Side-chain replacements in a nanobody against a Conexibacter monooxygenase

The site on the antibiotic biosynthesis monooxygenase from Conexibacter posed a problem of mixed chemistry. Its helices and loops placed arginines and acidic residues among alanines and aromatic rings, so a binder had to accommodate both signs of charge while covering nonpolar surface. All structures and binding effects described here were computed, and none were measured.

Target sequence, possibly a single domain of the protein: MAGVVHIPWYATVFRQDRVAAALQEVAPIALRYGATEIQIHQSRDDRYRFTHMIWFESRLAWETFWEGPEMVQFRARYAGWYQVPVLYVWHEVIARYEVEPAEEAPVAVEAPAPAADEAA

Starting nanobody (VHH) sequence: QVKLEESGGGLVQAGGSLRLSCAASGSTDSIVVMGWFRQAPGKEREFVADIFDLTGSTYYADSVKGRFTIYRDNYKNTVYLQMNSLKPEDTAVYYCNASLEGSVEDYWGQGTQVTVSS

Backbone model:
């Protein structure tokens, strides 16, 4: 069953820019595990706070990625850069809405799926 | 067990350039990132630039992007910060920092003063 995981990274003192960089380096690996979309948000209200969102086709795919060699190595390599425990939460997507760009994008009026640019 | 020694600070006119150096010694094989932070009088210490050991990828604070360049030598034990188009706002003590794989502790240099006059 498809869903989205929210991973709440919180940087330790002075590491907010390092966490931002490290997350961008590792994030694309989720695509090899069946992720369909990845977004990493850094809060403007608190630059230490990140919401790392990954859409997966199944919870098993998410768990395989999270416990896979790349993410296990990532967490070990950068231990001390982020606060633990990392309390991720798995979600069902219950709605999605999108405004169609008027002049520069293809005309696509689409499914509520999170990957609208390909999944429509 | 890592020691960091900065050099290259000084007084420079606005619009000028300086190059900072940071030499790492000791147990350097486990360094995953080296970088620069700075602290102006009365302000909090802030990030300036990083270079990641494994990928060589570089990252910069918005306030210095396009003016500062971080790079390292072929043996990855010395990191440089080329600072161009310097502004009075760049006046600060610049600290070299290294983070080691799996460690919660960072290593810091003693700092080098950069003063930009108008």

Residues are numbered sequentially along each chain, without an antibody numbering scheme. In the starting model, the nanobody's CDR1 lay against the target's Arg18, Arg77, Tyr78 and Trp81, CDR2 reached the helix bearing Ala21 and Glu25, and CDR3 met Arg15, Arg18, Arg77, Gly80 and Trp81. Framework residues covered the target's Phe14 and Asp17. Each variant carried one replacement in the nanobody and was compared with the parent sequence, meaning the best design up to that point.

The binder with Ser99Val, in CDR3, was predicted to underperform the parent sequence. The serine had touched and hydrogen-bonded to the target's Trp81, whereas the variant could not be placed reliably on the target. Valine lacks a hydroxyl and adds a branch, and either difference may have mattered. Ser99 stayed.

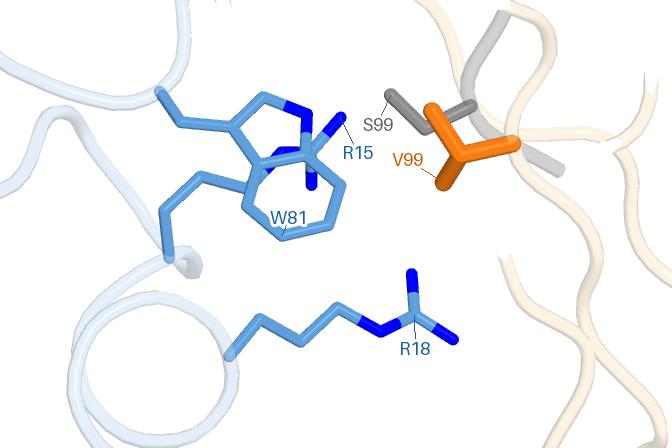
Ser99Val near Arg15, Arg18 and Trp81, with the old side chain gray, the new one orange and target residues blue. Throughout, dashed lines are the polar contacts of just the one model drawn; only those that persist from model to model count as bonds in the text.

The predicted effect of Asp50Leu, in CDR2, was a large improvement in binding. Leucine gave up a salt bridge to the target's Arg18 but still lay against that residue and also reached Ala21. Neighboring contacts shifted, with the binder's Ser99 gaining a hydrogen bond to Arg18 and Val33 losing touch with it. Burying a carboxylate may have cost more than the salt bridge returned. This variant became the parent sequence.

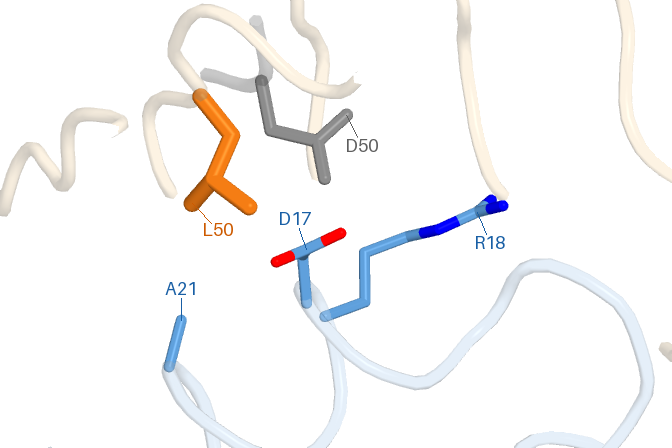
Asp50Leu beside the target's Asp17, Arg18 and Ala21.

In this binder, Ser57Asn in CDR2 boosted predicted binding. Asparagine kept the hydrogen bond to the target's Glu25 and rested against it more fully, while the binder's Thr55 also came into contact with that glutamate. The longer amide probably fitted the carboxylate better than the short hydroxyl had. The replacement was carried forward.

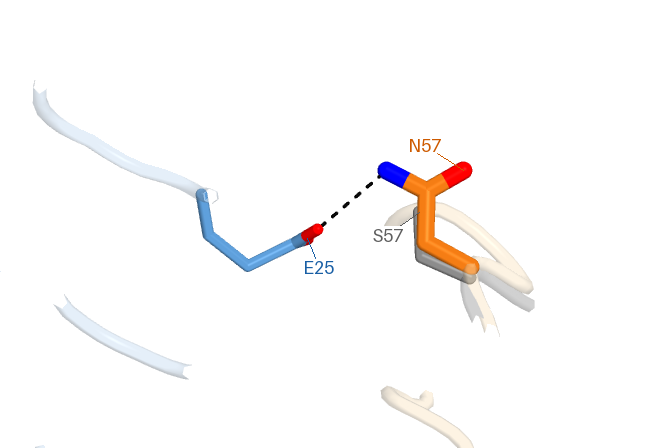
Ser57Asn with the target's Glu25.

The binder with Val104Pro, in CDR3, roughly matched the parent sequence in predicted binding. The backbone hydrogen bond to the target's Arg15 survived, although contact with Gly80 was lost. The main chain seemed to matter more than the side chain here. Val104 was retained.

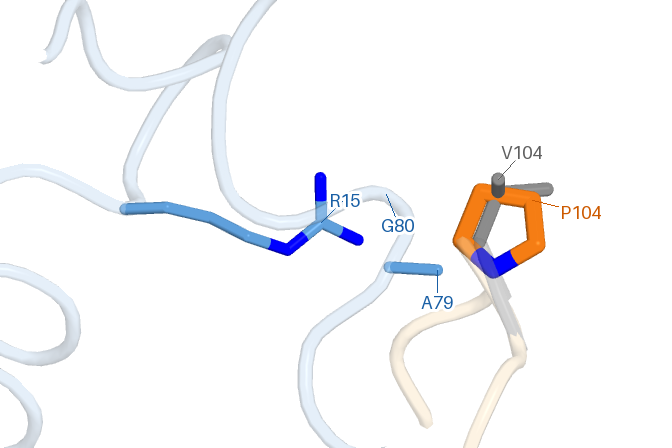
Val104Pro near the target's Arg15, Ala79 and Gly80.

The computed effect of Asp53Ala, in CDR2, was neutral. Neither residue held a steady contact with the target, which probably explained why the charge could be removed without consequence. The parent sequence kept Asp53.

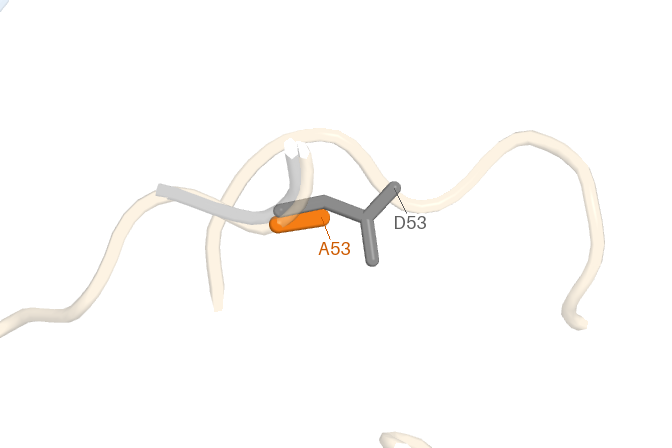
Asp53Ala, with no target residue close enough to be drawn.

Asn57Arg sharply reduced predicted binding. Arginine stayed against the target's Glu25 and exchanged the hydrogen bond for a salt bridge, so the contacts alone did not explain the loss. A long, flexible cation may have been costly to hold in a place that suited shorter neutral groups. Asn57 remained.

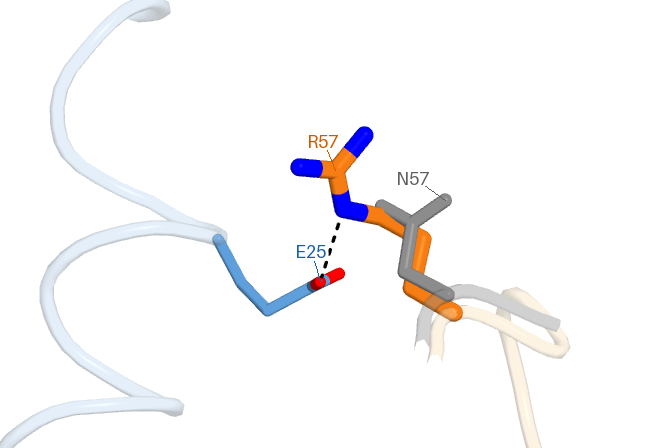
Asn57Arg with the target's Glu25.

The binder with Tyr59Phe, in CDR2, was expected to bind less well than the parent sequence. The ring still covered the target's Ala21, Gln24 and Glu25, but the hydrogen bond to Glu25 disappeared. Because the two residues differ only by a hydroxyl, that bond was the likely source of tyrosine's advantage. Tyr59 was kept.

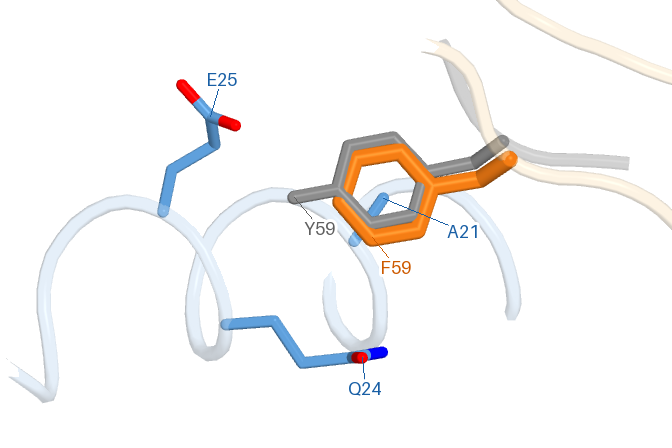
Tyr59Phe beside the target's Ala21, Gln24 and Glu25.

The effect of Leu50Trp on modelled binding was a large reduction. Leucine had fitted against the target's Arg18 and Ala21, but with tryptophan no dependable arrangement of the complex emerged. The indole was probably too bulky for this space, and the variant was dropped.

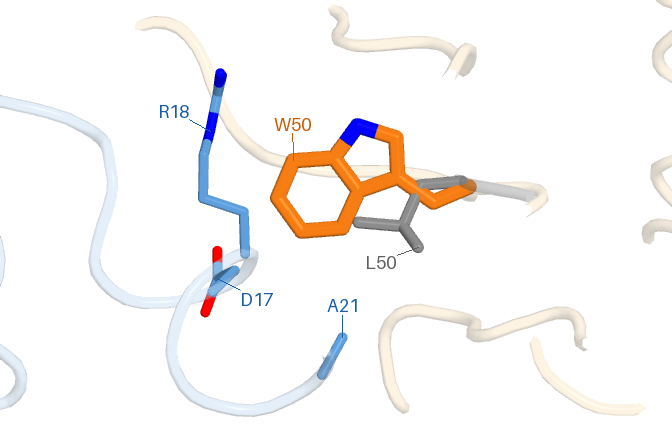
Leu50Trp near the target's Asp17, Arg18 and Ala21.

Ser99Tyr greatly weakened predicted binding. Tyrosine met the target's Tyr78 and Trp81 and hydrogen-bonded to the backbone of Gly80, but serine's bond to Arg18 was gone. The binder's Val32 also lost contact with Tyr78, and Val104 with Gly80. Taken with the valine result, this suggested a position suited to a small polar residue. Serine again stayed.

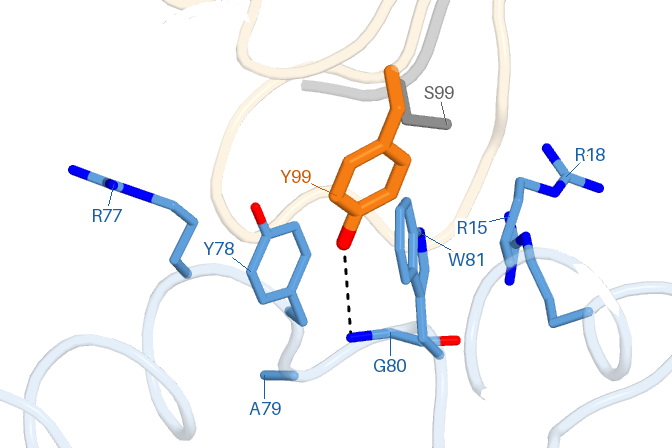
Ser99Tyr among the target's Arg15, Arg18, Arg77, Tyr78, Gly80 and Trp81.

The binder with Leu54Tyr, in CDR2, was computed to bind about as well as the parent sequence. Leucine had leaned on the target's Arg77, which tyrosine only grazed, and the binder's Leu50 slipped away from Ala21. Neither contact appeared to contribute much. Leu54 was left in place.

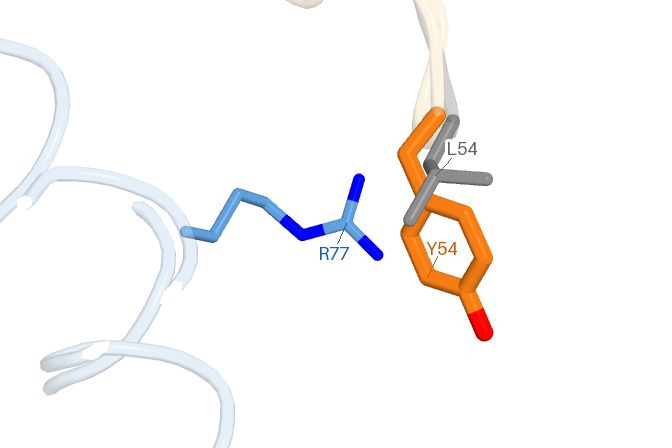
Leu54Tyr with the target's Arg77.

The predicted effect of Phe52Met, in CDR2, was an improvement. Methionine kept the ring's contacts with the target's Ala21, Ala22, Glu25 and Tyr78 and added Trp81. Around it, the binder's Asp53 formed a salt bridge with Arg77, Val33 regained Arg18, and Leu50 traded Ala21 for Asp17, while Asn57 and Tyr59 each lost some contact. A flexible chain may have followed this uneven surface better than a rigid ring. This variant became the parent sequence.

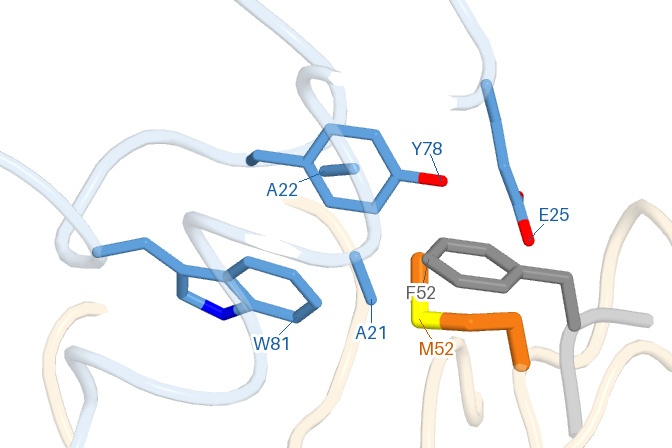
Phe52Met among the target's Ala21, Ala22, Glu25, Tyr78 and Trp81.

Asp106Lys, in CDR3, severely reduced predicted binding. The aspartate had formed salt bridges with the target's Arg15 and Arg18, and the lysine variant had no well-defined position on the target. Reversing the charge presumably removed both attractions and introduced repulsion. Asp106 was retained.

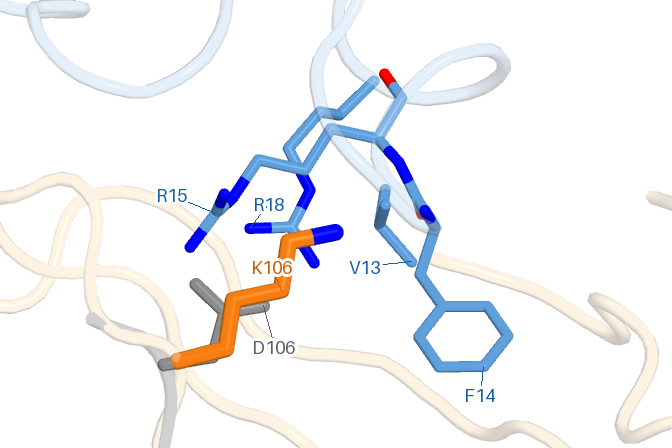
Asp106Lys laid onto the earlier design's pose, near the target's Val13, Phe14, Arg15 and Arg18.

The binder with Glu101Pro, in CDR3, was about level with the parent sequence in predicted binding. Glutamate had lain along the target's Arg77 and formed a salt bridge with it, whereas proline hardly reached it. That ion pair apparently offered little net benefit. The parent sequence was unchanged.

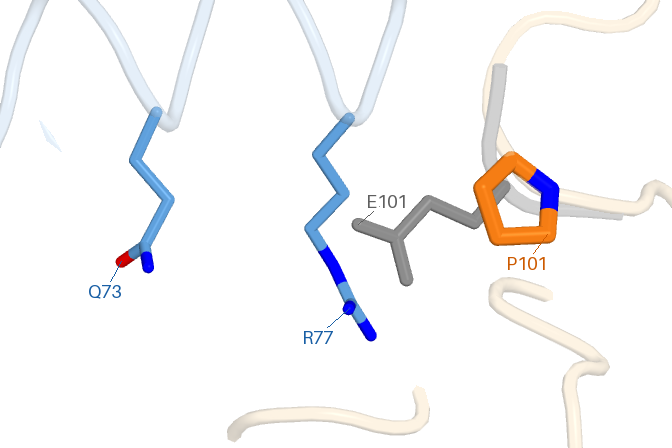
Glu101Pro near the target's Gln73 and Arg77.

The modelled effect of Glu101Ile on binding was also neutral. Isoleucine maintained contact with the target's Arg77 without the salt bridge, supporting the inference that charge was dispensable at this position. Glu101 remained.

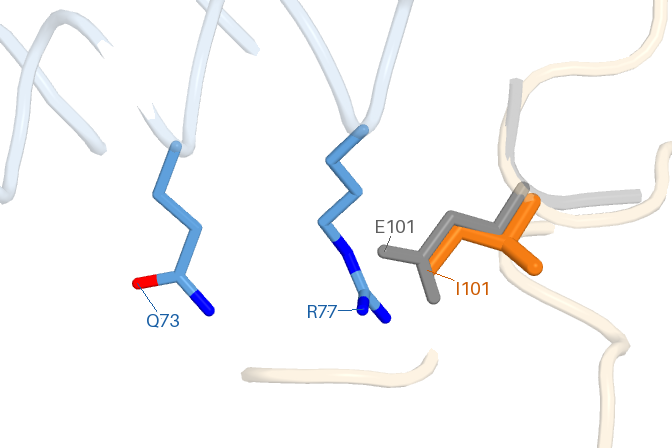
Glu101Ile near the target's Gln73 and Arg77.

Leu50Met did not appreciably alter predicted binding. Methionine sat against the target's Asp17 and Arg18 just as leucine had, suggesting that either medium-sized nonpolar chain could fill the space. Leucine was kept.

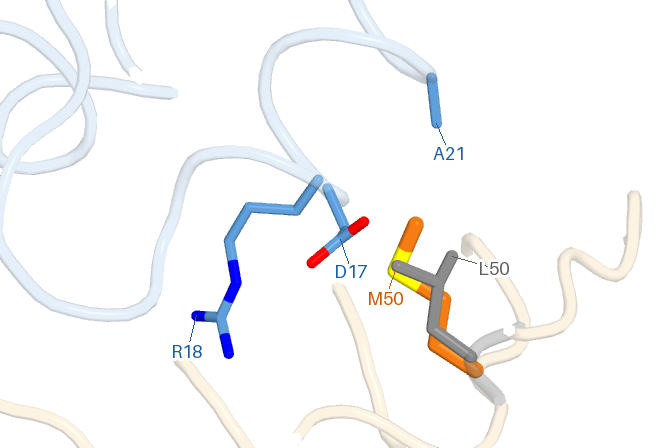
Leu50Met beside the target's Asp17, Arg18 and Ala21.

The binder with Val32Pro, in CDR1, was predicted to fall far short of the parent sequence. Proline still touched the target's Tyr78 and Trp81 but lost valine's contact with Arg77, and the binder's Ser99 lost a hydrogen bond to Trp81. Proline's constrained backbone may have distorted the loop and disturbed its neighbors. Val32 stayed.

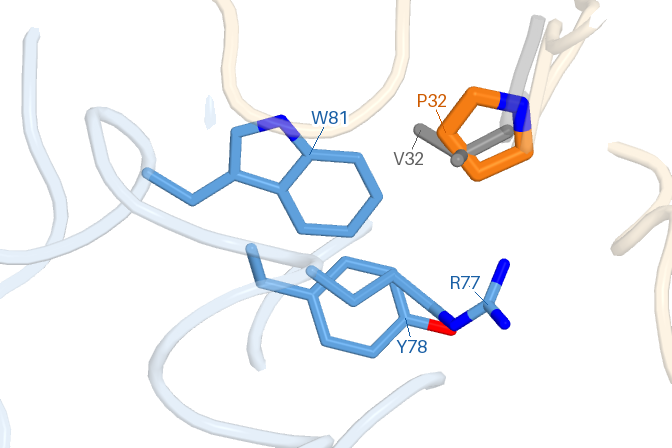
Val32Pro with the target's Arg77, Tyr78 and Trp81.

The effect of Leu50Asp, a return to the starting residue, was a large reduction in predicted binding. The salt bridge to the target's Arg18 reappeared, but contact with Asp17 was lost and the binder's Met52 no longer touched Ala21. This agreed with the earlier comparison, and the cost of burying a charge close to the acidic Asp17 was a plausible reason. Leu50 was retained.

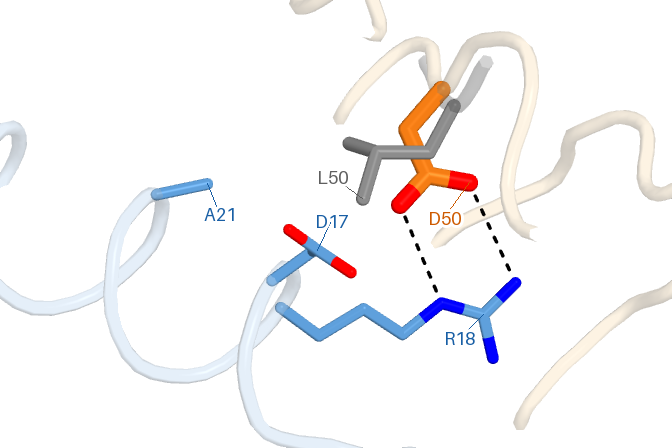
Leu50Asp beside the target's Asp17, Arg18 and Ala21.

Asp53Asn left computed binding essentially unchanged. The aspartate now had a salt bridge to the target's Arg77, while asparagine made no lasting contact. As at position 101, pairing with this arginine seemed optional. The parent sequence kept Asp53.

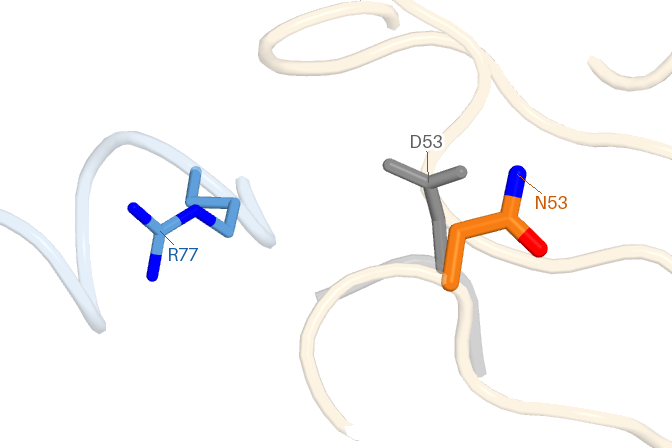
Asp53Asn with the target's Arg77.

The binder with Asp106Asn was predicted to bind far less well than the parent sequence. Asparagine could not supply the salt bridges to the target's Arg15 and Arg18, and the complex could not be modelled with confidence. Since even a neutral residue of similar shape fared poorly, the negative charge itself appeared necessary. Asp106 remained.

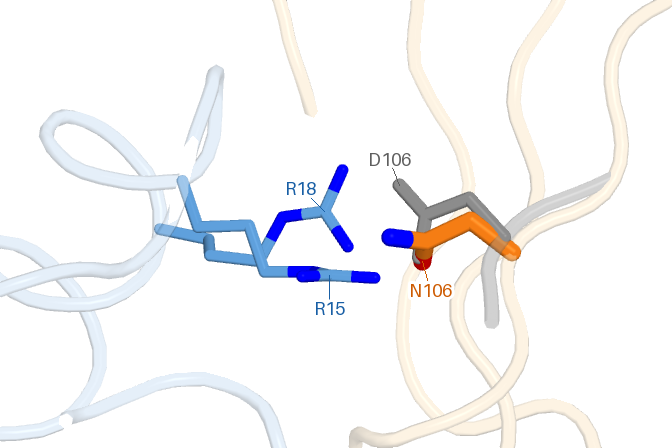
Asp106Asn laid onto the earlier design's pose, near the target's Arg15 and Arg18.

The best design overall carried Asp50Leu/Phe52Met/Ser57Asn, all in CDR2. It was predicted to bind far better than the starting nanobody, and its interface was modelled with confidence.

Final sequence: QVKLEESGGGLVQAGGSLRLSCAASGSTDSIVVMGWFRQAPGKEREFVALIMDLTGNTYYADSVKGRFTIYRDNYKNTVYLQMNSLKPEDTAVYYCNASLEGSVEDYWGQGTQVTVSS

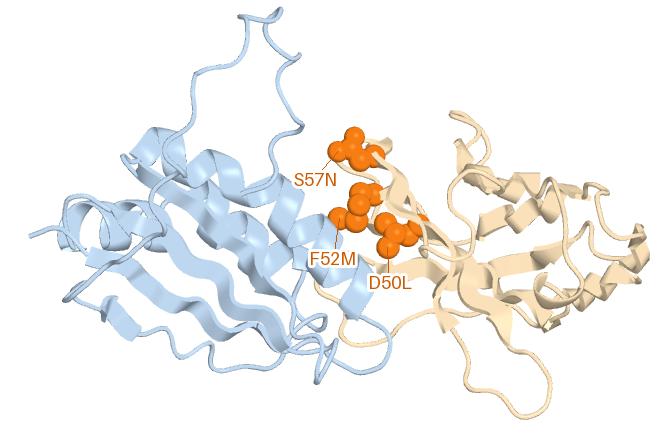
The whole final complex, with the target pale blue, the binder pale orange and the side chains that differ from the start as orange spheres.

The predictions favored a binder with an acidic residue at position 106, facing the target's Arg15 and Arg18, and a medium-sized nonpolar residue, leucine or methionine, at position 50 against Asp17 and Arg18. At binder position 52, flexible methionine was preferred across the surface running from the target's Ala21 to Trp81. The target's Glu25 was best served by neutral hydrogen-bond donors, the binder's Asn57 and Tyr59. Near the target's Trp81, the models favored keeping the binder's Val32 and the small, polar Ser99. Binder positions 53, 54, 101 and 104 tolerated the replacements tried without gaining from them.

The predictions argued against removing or reversing the charge at binder position 106, placing aspartate or tryptophan at 50, enlarging 99, removing the hydroxyl at 59, and using arginine at 57 or proline at 32. The value of a salt bridge depended on its location: those from Asp106 appeared essential, those to the target's Arg77 were individually dispensable, and those from positions 50 and 57 came with weaker predicted binding.